Biochemist: Which surface of the target does the binder cover?

Structural biologist: A patch of helices, strands and adjoining loops on a Pseudomonas antibiotic biosynthesis monooxygenase. Structures and binding outcomes alike are computed here, not measured.

Biochemist: The target sequence is: MTTHHLAYVRACRGRSTQLGAYLRDLQEPVARLPGCLAFNVEPLPGGVWRLQGSWESLAARQRFFTAPLLQEMFSGLLRDGLLGSLECQSDEHG

The 75-residue starting minibinder is: SEEQAKRGLDELKENLERVESSDKSIDSVTYGYARIILRAAIRLVESGEYSEDVVERARRVIRVAERIIRKAEAQ

Modelled complex:
């Protein structure tokens, strides 16, 4: 069952470009993960970045959250003080 | 810088507190990111590379991330 998620990641003040560089570096590696149908990173107004993922199944999406590349990216975000907020949505119906 | 790391950790903690206090249940995407943030904050603390001010702020993030995870697992 195809499933989707959205995440809205906000940079700390003045850091949106640096945050975006980290996030954009995820696009190709995440798109190559098993079960990933699409993964897009888009800038929005106000220093916000929208992450949009489409997955073949819920299991494929949950494996993304255990991927070492995502863990390493978040470690960098916290180390460099780039991540200010994160809000998420999913299509849990299916 | 340490000042930037401290500001980032404070903002993130406040964001996570808003997620925790929401009337909405914790969805599986939020659960996934909370676990990643928890592990990243733990690595920051365990690195030994930061002042006690930064470490204390990271511990605050750890505590709220743990509460979100427990809330998700209880639903």
């Amino acid at each position: 069952m195809t499933t989707h998620h959205l995440a809205y990641v906000r940079a700390c003040r003045g850091r949106s470009t640096q945050l975006g560089a980290y996030l954009r570096d995820l696009q190709e590696p995440v798109a190559r993960l098993p079960g990933c149908l699409a993964f897009n990173v888009e800038p929005l107004p106000g220093g916000v970045w929208r992450l949009q993922g489409s997955w073949e199944s819920l299991a494929a999406r949950q494996r993304f959250f255990t991927a070492p590349l995502l863990q390493e990216m978040f470690s960098g975000l916290l180390r460099d003080g780039l991540l200010g907020s994160l809000e998420c949505q999913s299509d849990e119906h299916g | 810088s340490e000042e930037q790391a401290k500001r980032g950790l404070d903002e993130l903690k406040e964001n996570l507190e808003r997620v925790e206090s929401s009337d909405k249940s914790i969805d599986s995407v939020t659960y996934g990111y909370a676990r990643i943030i928890l592990r990243a904050a733990i690595r920051l603390v365990e690195s030994g590379e930061y002042s006690e001010d930064v470490v204390e702020r990271a511990r605050r993030v750890i505590r709220v991330a743990e509460r979100i995870i427990r809330k998700a697992e209880a639903q």

That is our reference until a step improves on it. Binder Q4 touches target R15 and hydrogen-bonds to G81's backbone, E11 contacts target C12 and G84, and S28 hydrogen-bonds to target R61 and E92. Do Q4->Y, E11->W and S28->G together loosen the hold?

Structural biologist: No, the predicted hold is about the same. Y4 keeps R15, W11 adds target R10 and A11, and the hydrogen bonds from both positions disappear. Gains may offset losses.

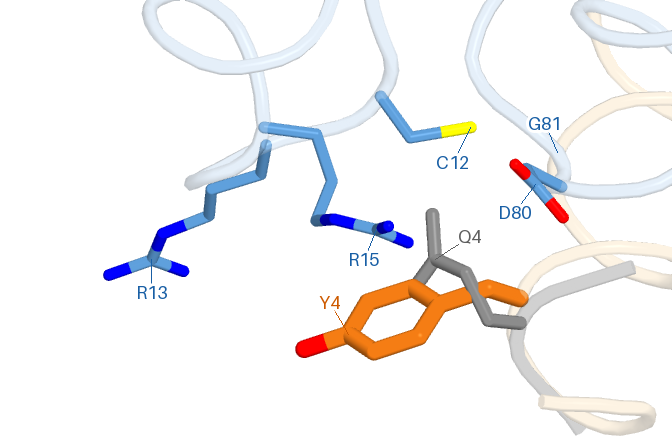
Q4->Y near target R15 and G81, with the old side chain gray, the new one orange and target residues blue. These views use one predicted model apiece and draw its polar contacts as dashes; some don't hold up in repeat predictions, and the text doesn't count them.

Biochemist: Binder A40, in helix 2, rests against target F74. Is A40->P beneficial?

Structural biologist: No, it is predicted to be severely detrimental. P40 touches F74 and S75, but proline lacks a backbone amide hydrogen and probably distorts the helix.

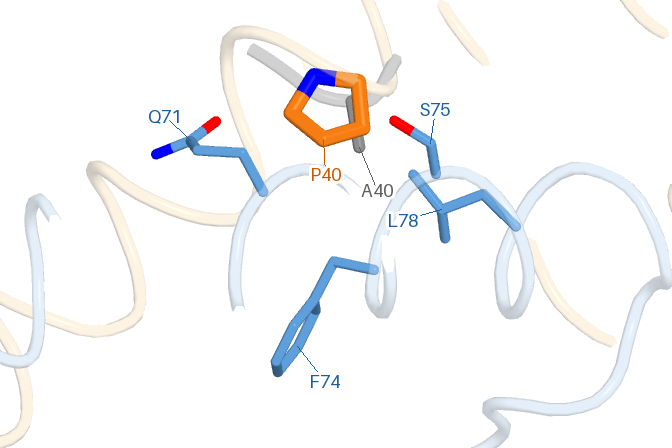
A40->P beside target F74 and S75.

Biochemist: Binder Y33, in helix 2, nestles among target A7, F65, F74, L86 and C88. Which way does Y33->M move binding?

Structural biologist: Downward, the predictions say. Methionine loses A7, and probably fills this hydrophobic pocket less well than tyrosine.

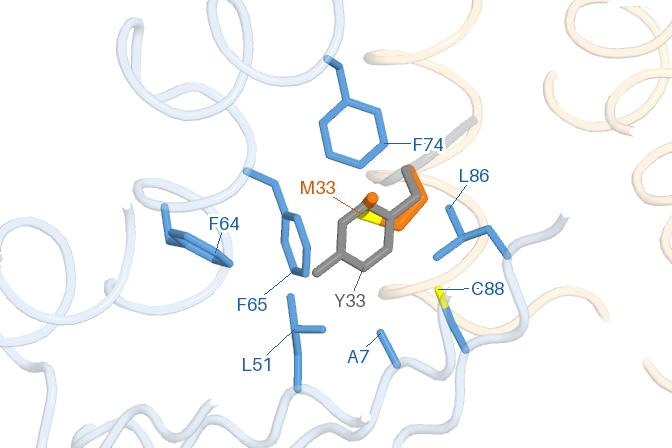
Y33->M among target A7, F65, F74 and L86.

Biochemist: Binder V29 contacts target H5, R61, F65, C88 and S90. Is the target bound less tightly after V29->T?

Structural biologist: No, about equally tightly in the model. Threonine gives up R61 and F65 but hydrogen-bonds to S90, apparently an even trade.

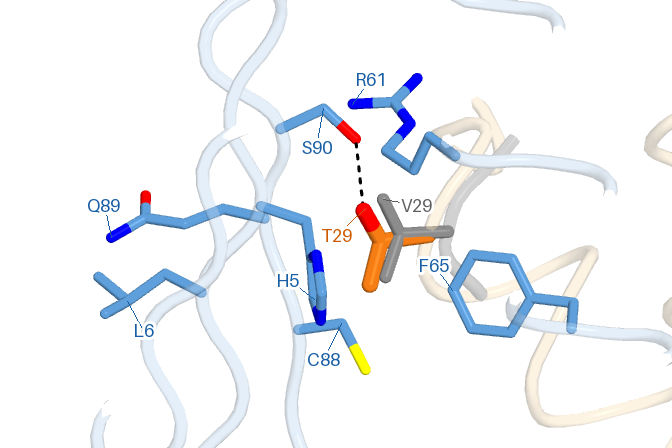
V29->T near target H5, C88 and S90.

Biochemist: The next step combines Y33->L in that pocket, R39->Q at a contact with target Q71, and A41->G, where alanine grazes target L78. Does the hold weaken?

Structural biologist: Yes, the predicted hold is greatly reduced. L33 misses A7, Q39 hardly reaches Q71, and glycine may destabilize helix 2. Their effects cannot be separated.

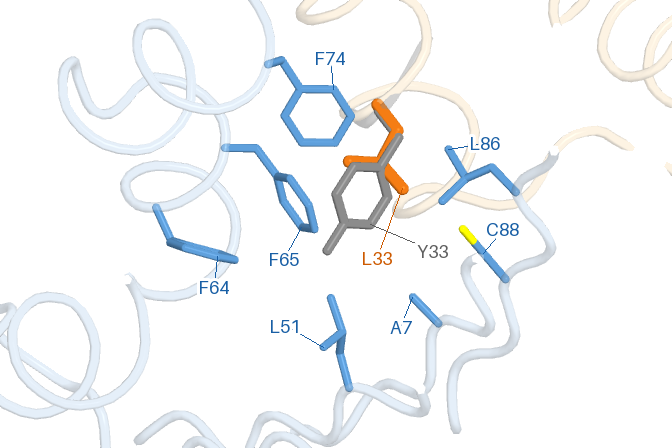
Y33->L among target A7, F65, F74 and L86.

Biochemist: Binder G32, in helix 2, only brushes target F65. Does G32->L help engagement?

Structural biologist: Yes, it is predicted to help, and this becomes the reference. Leucine lies against F65, probably filling empty space while favoring the helix more than glycine does.

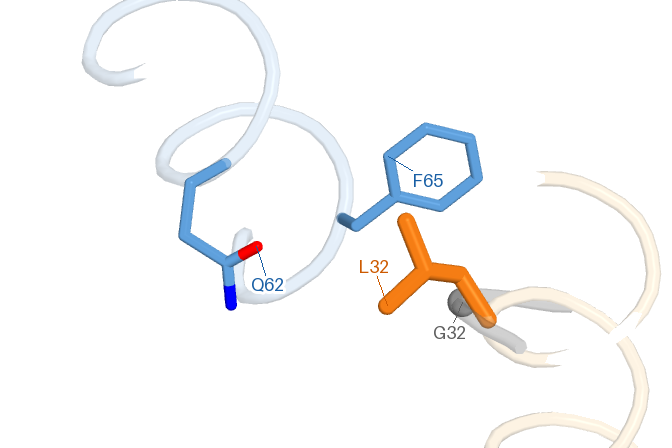
G32->L beside target Q62 and F65.

Biochemist: In a binder loop, D27 touches target Q89 and hydrogen-bonds to S90. Where would binding go with D27->V?

Structural biologist: Probably nowhere; the prediction stays flat. Valine loses those contacts and just skims target C88, so they seem dispensable.

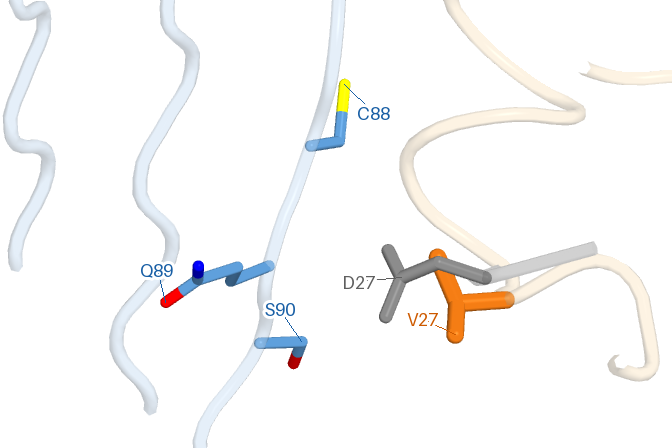
D27->V near target C88, Q89 and S90.

Biochemist: Binder L44, in helix 2, meets target L78. Does L44->F leave the target less tightly bound?

Structural biologist: Yes, less tightly, as modelled. The ring reaches L78 and R79, but binder L9 and L12 lose L78, suggesting that it crowds a shared contact.

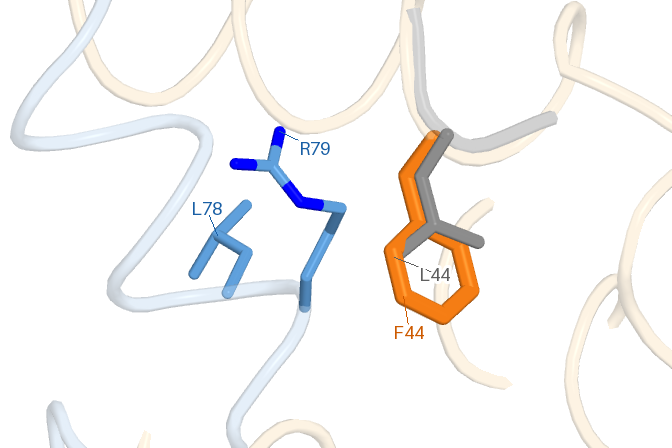
L44->F beside target L78 and R79.

Biochemist: In helix 1, Q4 touches target R15, E11 contacts target C12 and G84 and pairs with R10, and L12 meets target L78 and L83. Do Q4->M, E11->S and L12->F reduce the hold?

Structural biologist: Yes, the computed hold is weaker. M4 keeps R15, S11 trades the salt bridge for a hydrogen bond to G84's backbone, and F12 leaves L78 for L83, S85 and L86. Either lost contact could contribute.

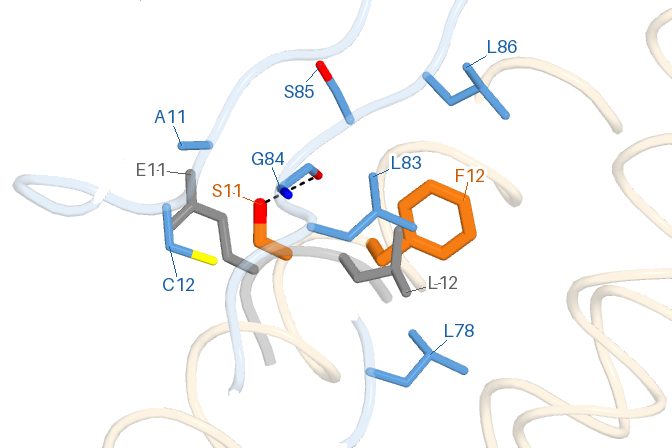
L12->F and E11->S near target L78, L83 and G84.

Biochemist: Binder R7 sits near the like-charged target R15, Y33 occupies its pocket, and I37 touches target F74 and L83. Are R7->Y, Y33->W and I37->R beneficial together?

Structural biologist: No, they are predicted to be very detrimental. The binder shifts: Y7 has no steady partner, W33 keeps the pocket contacts, and R37 loses L83. Extra bulk or a charge in hydrophobic surroundings could be responsible.

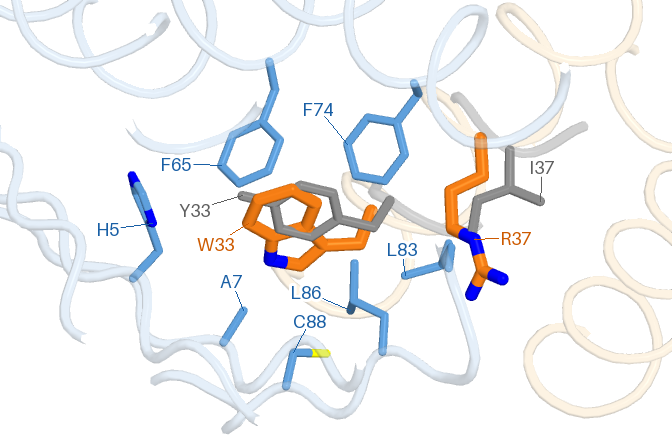
Y33->W and I37->R near target F65, F74 and L83.

Biochemist: Binder V19, in helix 1, makes glancing contact with target L86. Which direction does binding take with V19->Y?

Structural biologist: Upward, by prediction, giving a new reference. Tyrosine only grazes target E87, so its contacts do not explain the gain.

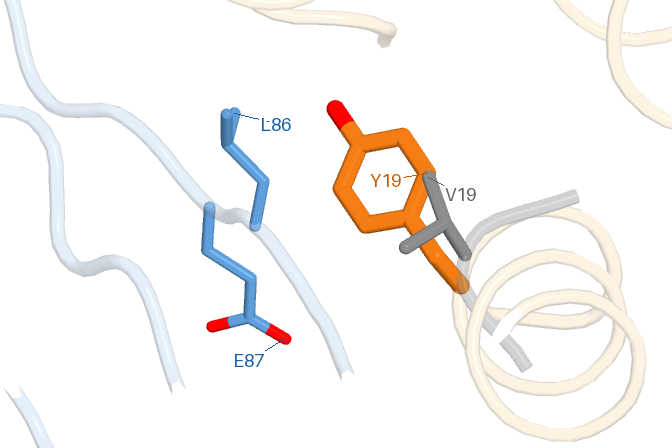
V19->Y near target L86 and E87.

Biochemist: Binder T30, in helix 2, hydrogen-bonds to the backbone of target C88. Is binding less tight after T30->K?

Structural biologist: Yes, far less tight in the model. Lysine touches C88 without that bond, and binder D27 loses its bond to target S90. A short hydroxyl side chain probably suits this strand better.

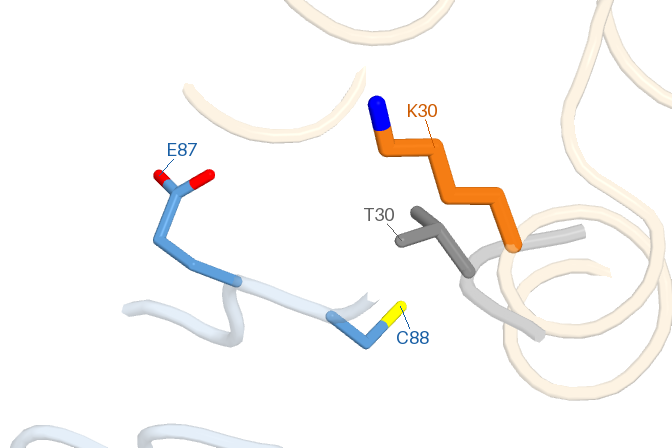
T30->K beside target E87 and C88.

Biochemist: Binder R7 now lacks a steady partner, D27 touches target C88 and bonds to S90, and L32 lies against target F65. Do R7->E, D27->L and L32->Q loosen the hold?

Structural biologist: No, the predicted hold becomes firmer, and all three enter the reference. E7 forms a salt bridge with target R15, L27 contacts C88 and Q89, and Q32 keeps F65 while hydrogen-bonding to target Q62. Each could help, but none is tested alone.

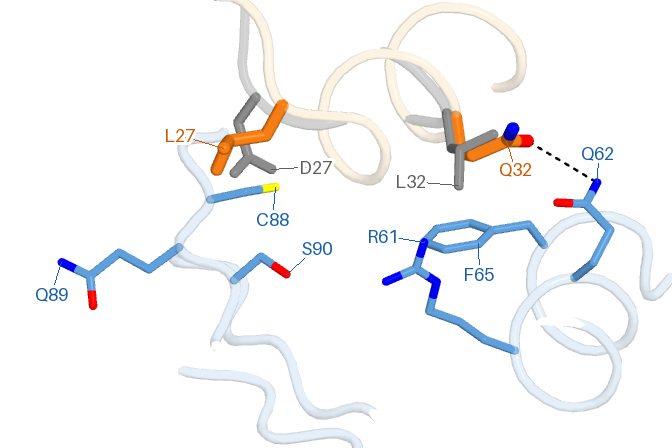
D27->L and L32->Q near target Q62, F65, C88 and Q89.

Biochemist: Binder A5 skims target L78, R79 and G81, L12 meets target L78 and L83, and A40 contacts target F74, S75 and L78. Can A5->S, L12->H and A40->Y count as beneficial?

Structural biologist: No, predicted binding suffers badly. The binder shifts, S5 and H12 have no steady contacts, and Y40 sits against target Q71 and S75. Lost hydrophobic packing and crowding at position 40 are both plausible causes.

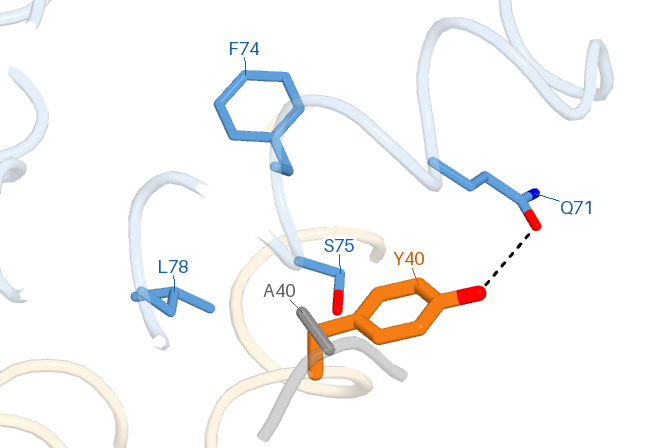
A40->Y near target Q71, F74, S75 and L78.

Biochemist: Binder Q4 touches target R15 and bonds to it through its backbone. Where does Q4->Y alone send binding?

Structural biologist: Probably nowhere, as computed. Tyrosine keeps the contact without the bond, suggesting a tolerant position.

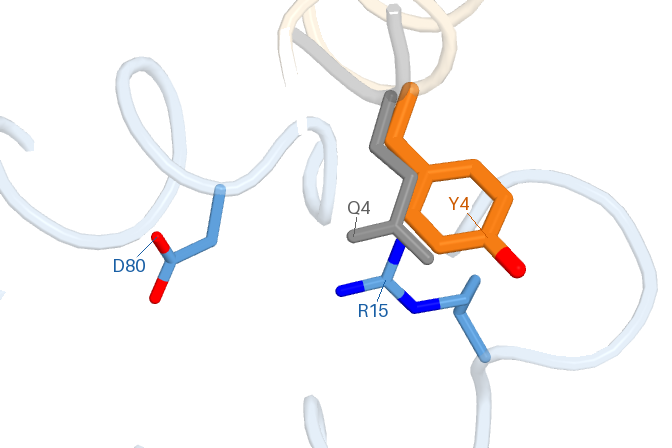
Q4->Y near target R15 and D80.

Biochemist: Binder E11 contacts target C12 and G84, L44 meets target L78, and Y50, in a loop, touches target R79. Is the target bound less tightly after E11->Y, L44->V and Y50->E?

Structural biologist: Yes, much less tightly, by prediction. The binder shifts, Y11 and E50 lack steady partners, and V44 leaves L78 for S75 and R79. Several supports vanish together, so the cause is unresolved.

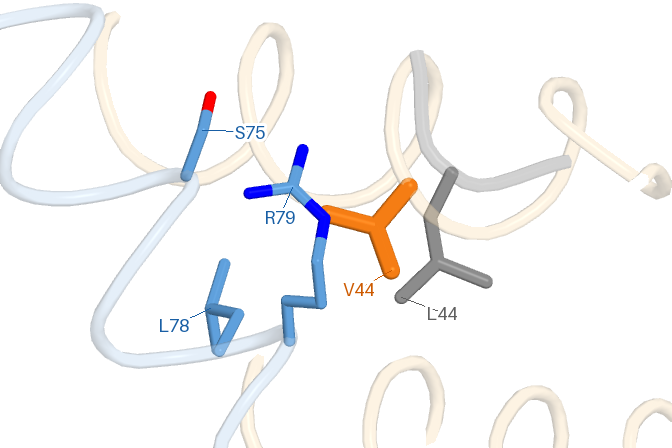
L44->V near target S75, L78 and R79.

Biochemist: Which design comes out best?

Structural biologist: The one carrying R7->E, V19->Y, D27->L and G32->Q, the last by way of leucine. It is predicted to bind far better than the start, with a confidently modelled interface.

Its sequence is: SEEQAKEGLDELKENLERYESSDKSILSVTYQYARIILRAAIRLVESGEYSEDVVERARRVIRVAERIIRKAEAQ

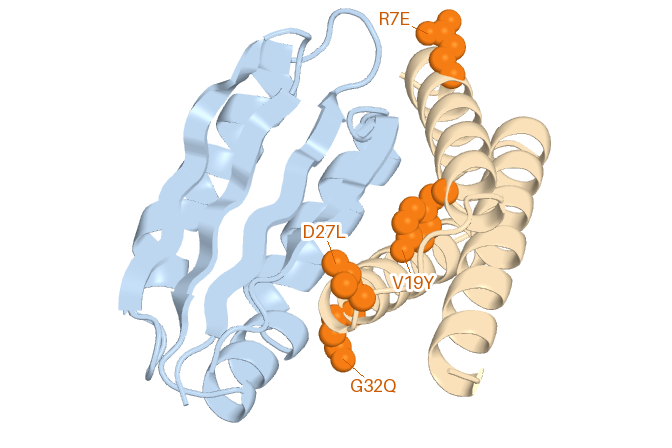
The final complex, with the target pale blue, the binder pale orange and side chains that differ from the start as orange spheres.

Biochemist: What does this target want from a binder?

Structural biologist: The predictions favor a hydrophobic center: binder Y33 in the pocket around target F65, F74 and L86, I36, I37 and a small A40 against F74, and leucines at 9, 12 and 44 around target L78. They also favor T30, which can bond to the target strand's backbone, and leucine or glutamine over glycine at 32. Tyrosine at 19 helps for unclear reasons, while glutamate at 7, facing target R15, and leucine at 27 have support only as part of a combination. Positions 4, 27 and 29 tolerate some change.

The predictions disfavor proline at 40, methionine at 33, lysine at 30 and phenylalanine at 44. On the weaker evidence of combined substitutions, they also argue against bulk at 40 and polar or charged side chains at 12 and 37.